Side-chain changes in a minibinder against an Actinomycetes major tail protein

The target was the major tail protein from Actinomycetes, possibly a single domain of it.

Target sequence: MPRSLADGRTKFTLLTTKPANPASPTATELNAGIDASCAVLASDFAFGAAASDKLNEGALCEDSNANTSTRSNWQANFTLFRYYDSSGESAPDEGDDAFQAVKVKGTTLWAYARRSPKRSTEDWADGDEIFLGAEISTDNLLPPSDMGGWIKWRQEADVQAGYPFIEVAAA

Starting binder sequence: SEALKKEIAELESLIQKILKNMRMLKKLPEQSGGGETPEERAALIKKMSDLSRDLVESKIELAEAKAAYASGDHHH

Co-folded model of the target and the binder:
């Protein structure tokens, strides 16, 4: 299975404006957002479920205190490439808008991802399945683990709310 | 029909997005100061190949939709 830069079937969108209903965003709201699909490094893209925590330290073999998941564990960790103009300045119109949206710690964003037969270049449409929507709070950018590669920075955001397998709402 | 006009507009928009993504991806090695990793080079080659194929396919679909609209034969 090839791992690639946000493969051709994954669309990743960042909203800087809270949608009217984060659990059911419209195509209009999503298409007005930042399309980060070509800015994200696919090989370390971690947007989805993480392992649930267990509260009972008495181990799994005690039925009277059986382990119960106490929180939903969502992760929103991704690496963003920088895009510059010919003068060496940020080029938000040419892809750097995704980096700019997450570069300041404590920024609230709404992130949505689609993985379907549709190409990432196809706009969101009514009824598209969102495999995860998330309200995230950004953290300080981390340097990439690979020091010799393309110019990129890692965001390991805190997920405030997760909305798995929801649909794009009719406008 | 209005369905064909909508399809044509959507395909034209898609083609422009594909072209934009190809321009953006070409900038990544140009901006590199320290050389790309083998994994980055392989991913770029694959992504550009996929986009090129998508571009050709989308242009074919657009031509077919335009021909169907011009003939008025869009009831399928």
């Amino acid at each position: 299975m090839p791992r690639s830069l946000a493969d051709g079937r994954t669309k990743f969108t960042l909203l800087t404006t809270k949608p009217a209903n984060p659990a059911s965003p419209t195509a209009t709201e999503l298409n007005a957002g930042i399309d980060a699909s070509c800015a994200v490094l696919a090989s370390d893209f971690a947007f989805g479920a993480a392992a649930s925590d267990k509260l009972n330290e008495g181990a799994l073999c005690e039925d009277s205190n059986a382990n119960t998941s106490t929180r939903s564990n969502w992760q929103a960790n991704f690496t963003l490439f920088r895009y510059y103009d010919s003068s060496g300045e940020s080029a938000p119109d040419e892809g750097d808008d995704a980096f700019q949206a997450v570069k300041v710690k404590g920024t609230t964003l709404w992130a949505y991802a689609r993985r379907s037969p549709k190409r990432s270049t196809e706009d969101w449409a009514d009824g598209d399945e969102i495999f995860l929507g998330a309200e995230i709070s950004t953290d300080n950018l981390l340097p990439p683990s690979d020091m010799g590669g393309w110019i990129k920075w890692r965001q390991e955001a805190d997920v405030q709310a997760g909305y798995p397998f929801i649909e794009v709402a009719a406008a | 029909s209005e369905a064909l006009k909508k399809e044509i507009a959507e395909l034209e928009s898609l083609i422009q997005k594909i072209l934009k993504n190809m321009r953006m991806l070409k900038k990544l090695p140009e901006q590199s100061g320290g050389g790309e990793t083998p994994e980055e080079r392989a991913a770029l080659i694959k992504k550009m190949s996929d986009l090129s194929r998508d571009l050709v396919e989308s242009k074919i679909e657009l031509a077919e939709a335009k021909a169907a609209y011009a003939s008025g034969d869009h009831h399928h």

All structures and binding effects described here were computed, not measured.

1. The first round combined p.Lys17Tyr and p.Glu57Gln. Binder Lys17 had rested against target Thr121 and formed a salt bridge with Asp123, while binder Glu57 paired with target Arg119. In the prediction, the changes appeared to compromise binding. Tyr17 hydrogen-bonded to target Asp35 and still met Thr121, but Gln57 found no lasting partner. Losing both charge pairs probably outweighed the new bond.

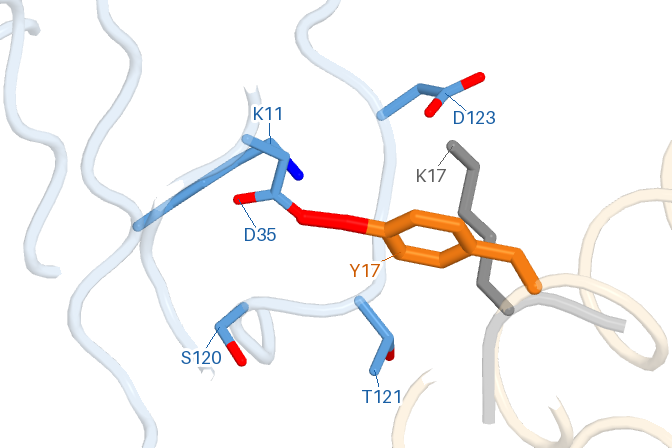
The change p.Lys17Tyr near target Asp35, Thr121 and Asp123, with the old side chain gray, the new one orange and target residues blue. Throughout, dashed lines are the polar contacts of just the one model drawn; the text goes by what most predictions agree on, which may be fewer bonds.

2. The changes p.Lys27Tyr and p.Gln31Leu replaced first-helix residues that hydrogen-bonded to the target backbone, Lys27 at Tyr84 and Gln31 at Arg82 and Tyr84. The result was predicted to be a far poorer binder than the starting design. It could not be placed reliably on the target. Leucine's side chain cannot hydrogen-bond and tyrosine is bulkier than lysine, so those backbone groups may have lost their partners.

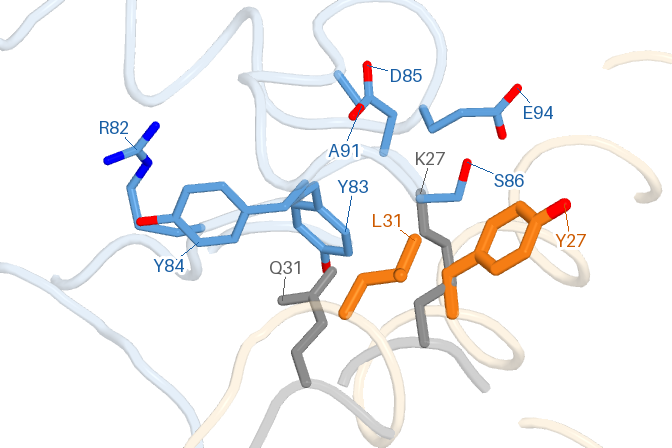
The changes p.Lys27Tyr and p.Gln31Leu near target Arg82, Tyr83 and Tyr84.

3. Next came p.Leu14Thr and p.Met24Phe. Binder Leu14 had lain against target Thr121 and Glu122, and Met24 against target Tyr83, Glu94 and Gly95. This sequence bound much more loosely in the model, and no dependable arrangement emerged. Threonine offers less nonpolar surface, and a rigid ring may not fit where flexible methionine did; either could have mattered.

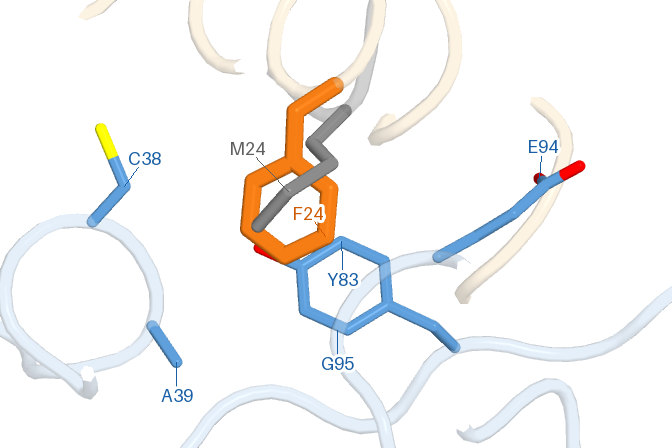
The change p.Met24Phe near target Tyr83, Glu94 and Gly95.

4. This round tested p.Pro29Glu and p.Gly34Ala. Binder Pro29 had touched target Trp150, while Gly34, in the loop between the helices, made no persistent contact. The binder was predicted to bind about as strongly as the best design so far, and the changes were dropped. Neither new residue engaged the target, suggesting that the proline contact was dispensable.

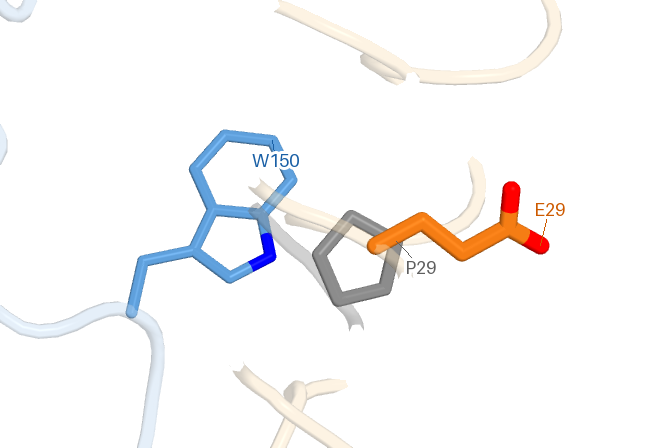
The change p.Pro29Glu beside target Trp150.

5. The changes p.Ser32Tyr and p.Glu40Val altered two binder residues touching target Trp150. Glu40, on the second helix, also hydrogen-bonded to the Trp150 backbone and paired with target Lys152, though it lay near the like-charged Asp146. The pair was expected to weaken binding greatly. Tyr32 met target Trp150 and Ile151, and Val40 met Leu41 and Trp150. Binder Glu36 took over the backbone bond and salt bridge, which valine cannot make, but perhaps substituted poorly.

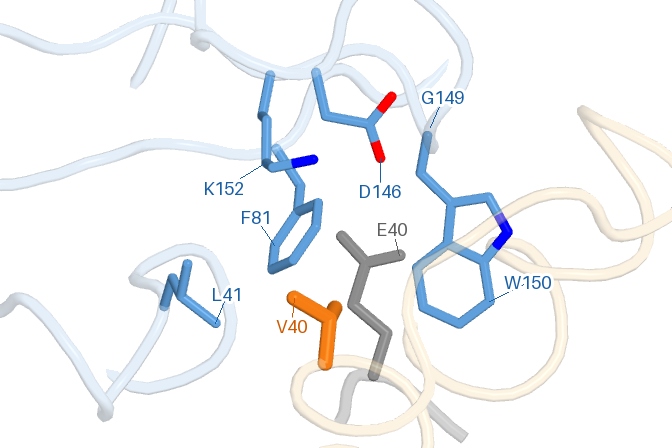
The change p.Glu40Val near target Leu41, Trp150 and Lys152.

6. The changes p.Lys26Ile and p.Asp50Asn replaced one residue on each helix, neither in regular contact with the target. By the calculation, they appeared to boost binding, and both were carried forward. Ile26 remained out of contact, while Asn50 grazed target Leu5 and Asp7. Removing a negative charge near Asp7 may have helped, but such sparse contacts did not establish a cause.

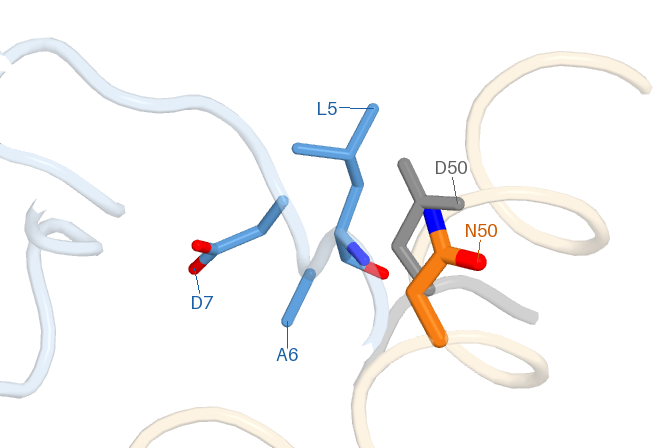
The change p.Asp50Asn near target Leu5, Ala6 and Asp7.

7. This round paired p.Leu28Ile with p.Glu61Asp. Binder Leu28 had nestled among target Phe81, Tyr83 and Trp150, whereas Glu61 had no regular partner. The variant was likely, by prediction, a far poorer binder than the best design so far. Ile28 reached the same three rings and Asp61 stayed free, so the contacts explained little. Isoleucine branches nearer the backbone and may have fitted less well, as binder Met24 and Lys27 each lost a contact.

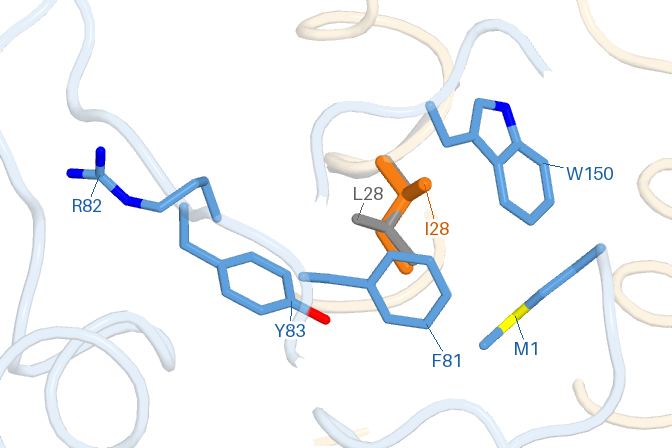
The change p.Leu28Ile among target Phe81, Tyr83 and Trp150.

8. Binder Leu28, in its aromatic cluster, was changed again by p.Leu28Pro, alongside p.Ser58Thr at a position without lasting target contact. The sequence was modelled as binding far more loosely, with no trustworthy placement. Proline lacks a backbone amide hydrogen and has little reach, so it could have both distorted the helix and left the cluster unfilled.

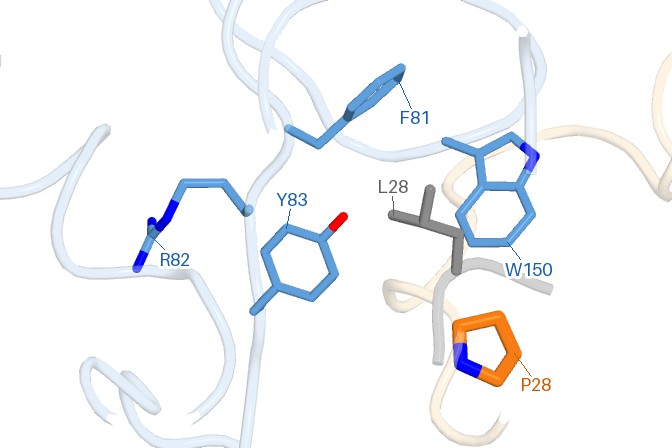
The change p.Leu28Pro among target Phe81, Tyr83 and Trp150.

9. Here p.Glu40Tyr replaced the binder's link to target Trp150 and Lys152, and p.Asn50Asp restored the original residue where Asn50 had brushed Leu5 and Asp7. Predicted binding was about as strong as that of the best design so far, which was retained. Asp50 lost contact, but Tyr40 lay against target Leu41, Gly149 and Trp150 and hydrogen-bonded to Asp146 and Lys152. A polar ring could apparently stand in for the salt bridge.

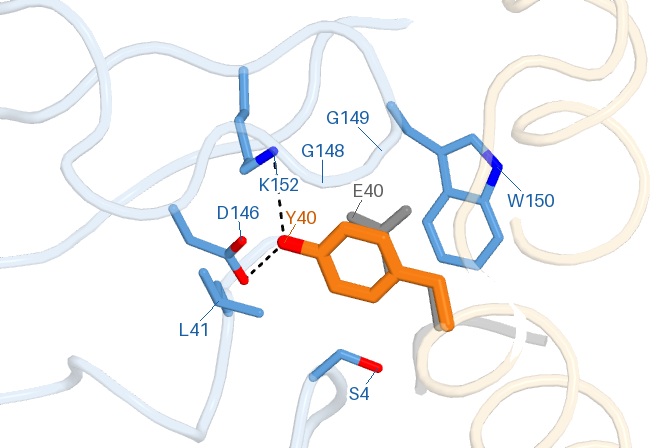
The change p.Glu40Tyr near target Asp146, Trp150 and Lys152.

10. The changes p.Glu40Asp and p.Ala43Asp lay one helical turn apart. Binder Glu40 had engaged target Gly149, Trp150 and Lys152, while Ala43 had no stable contact. Together they were expected to improve binding greatly, and both were kept. Asp40 preserved the Trp150 backbone bond and Lys152 salt bridge, while Asp43 touched target Leu41 and hydrogen-bonded to the Ala42 backbone. The binder shifted, bringing its Gly35, Thr37 and Glu39 against target Trp150, Asp146 and Leu41, respectively. The short acidic side chains may have allowed a closer fit, though neither was tested alone.

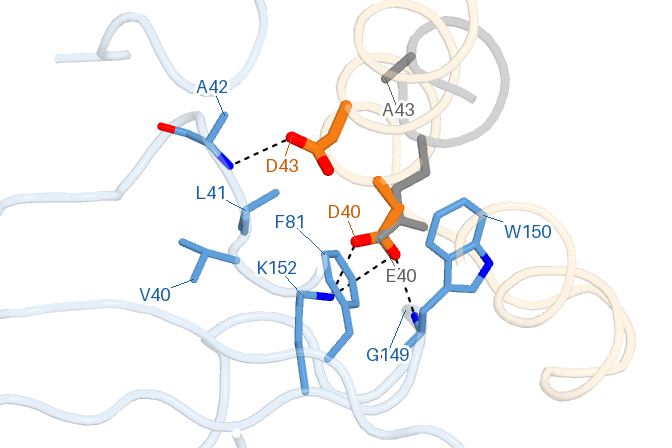
The changes p.Glu40Asp and p.Ala43Asp near target Leu41, Ala42, Trp150 and Lys152.

11. This round combined p.Leu14Lys and p.Asn50Asp. Binder Leu14 now touched target Arg119, Thr121 and Glu122, while Asn50 contacted target Gly8 and hydrogen-bonded to the Asp7 backbone. In the prediction, the pair appeared to be neutral, and it was not adopted. Lys14 still met Thr121 and Glu122, perhaps through its long hydrocarbon stem. Asp50 lost the backbone bond and faced the like-charged Asp7, so any penalty was presumably small or offset.

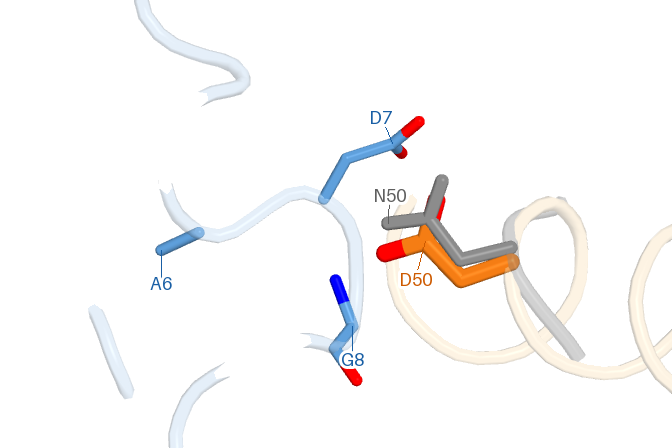
The change p.Asn50Asp near target Asp7 and Gly8.

12. The change p.Leu28Lys, at the residue lodged among target Phe81, Tyr83 and Trp150, accompanied p.Lys47Arg. Binder Lys47 had hydrogen-bonded to the backbone of target Cys38 and Val40. The variant was predicted to be a much poorer binder than the best design so far, and its position on the target was uncertain. Burying a charge among the rings was probably costly, and arginine's broader tip may also have fitted badly.

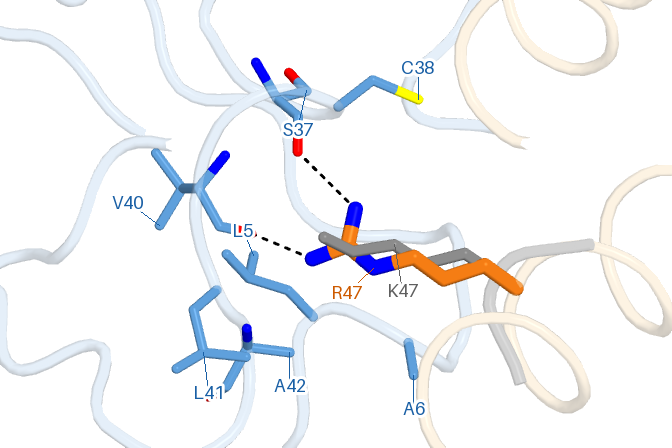
The change p.Lys47Arg near target Cys38 and Val40.

13. Next were p.Asn21Lys and p.Met24Phe. Binder Asn21 had touched target Cys38, and Met24 had lain along target Tyr83, Glu94 and Gly95. The sequence bound far more loosely in the model. Yet Lys21 gained a salt bridge to target Asp35, and Phe24 kept methionine's partners, so the contacts did not explain the loss. Phe24 was shared with round 3, which cast suspicion on it without isolating it.

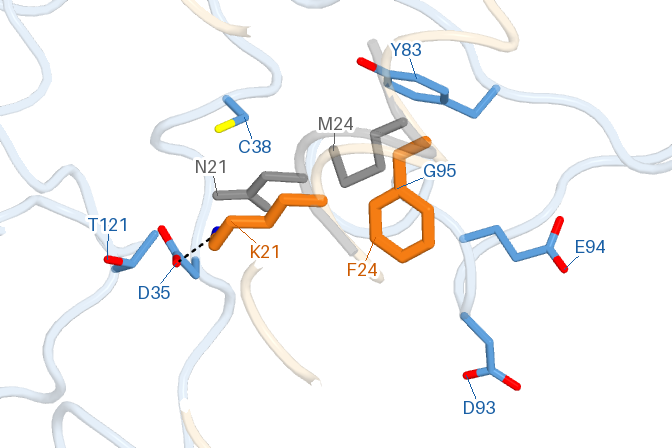
The changes p.Asn21Lys and p.Met24Phe near target Asp35, Cys38, Tyr83 and Glu94.

14. This round tested p.Gly35Asn and p.Asp43Met. The backbone of binder Gly35 had hydrogen-bonded to target Trp150, and Asp43 had engaged target Leu41 and the Ala42 backbone. This binder was predicted to bind much more weakly than the best design so far. Asn35 kept the loop's bond, and Met43 reached target Leu41, Phe81 and Trp150. However, the Ala42 bond vanished, as did both backbone bonds from binder Lys47. Added nonpolar contact apparently could not replace that polar network.

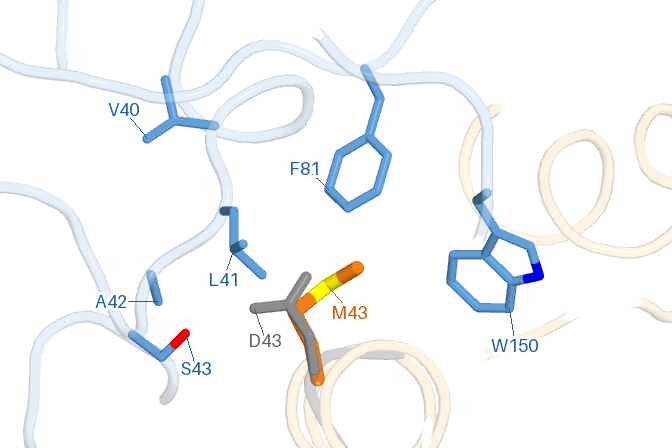
The change p.Asp43Met near target Leu41, Ala42, Phe81 and Trp150.

15. The changes p.Asp40Glu and p.Asp43Phe replaced the binder aspartates that held target Trp150 and Lys152, and Leu41 and Ala42, respectively. They were expected to weaken binding sharply. Glu40 kept its predecessor's bonds but approached the like-charged target Asp146. Phe43 touched target Ala6, Leu41, Ala42 and Phe81 without a hydrogen bond, and binder Gly35 and Glu39 lost contacts. The larger side chains may have undone the fit reached in round 10.

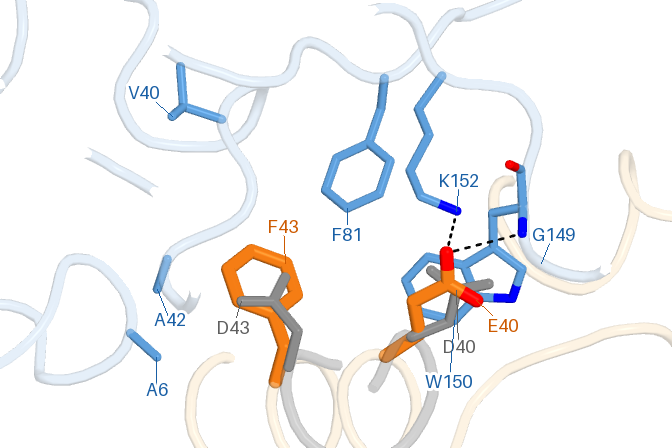
The changes p.Asp40Glu and p.Asp43Phe near target Ala42, Phe81, Trp150 and Lys152.

The best design overall came from round 10 and carried p.Lys26Ile, p.Glu40Asp, p.Ala43Asp and p.Asp50Asn. It was predicted to bind far better than the starting design, with a confidently modelled interface.

Final binder sequence: SEALKKEIAELESLIQKILKNMRMLIKLPEQSGGGETPEDRADLIKKMSNLSRDLVESKIELAEAKAAYASGDHHH

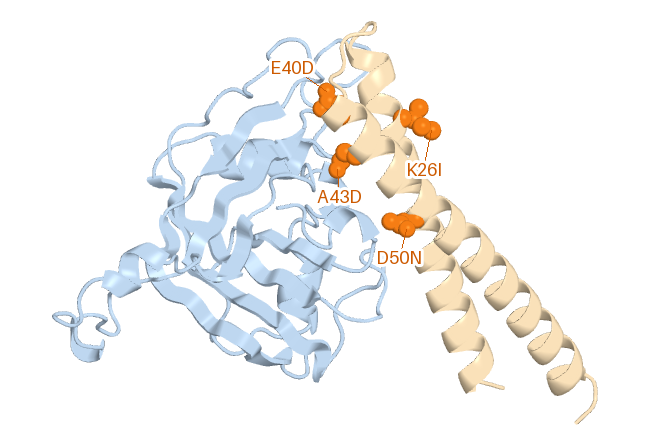
The final complex, with the target pale blue, the binder pale orange and side chains that differ from the start shown as orange spheres.

The predictions favored a binder that combined a nonpolar anchor with hydrogen bonds to the target backbone. On the binder's first helix, that meant leucine at 28 among target Phe81, Tyr83 and Trp150, flexible methionine at 24, and polar Lys27 and Gln31 along the backbone of target Arg82 and Tyr84. On the second, it meant short acidic residues at 40, for target Trp150 and Lys152, and at 43, for Ala42, with Lys47 reaching the backbone of Cys38 and Val40. Keeping the salt bridges from binder Lys17 and Glu57 to target Asp123 and Arg119 was also favored, while binder positions 29, 34 and 50 seemed more tolerant.

Because changes always came in pairs, individual preferences remained inferences. With that caution, the predictions argued against isoleucine, proline or lysine at binder position 28, phenylalanine at 24, and trading the hydrogen-bonding side chains at 31, 40 or 43 for purely nonpolar ones.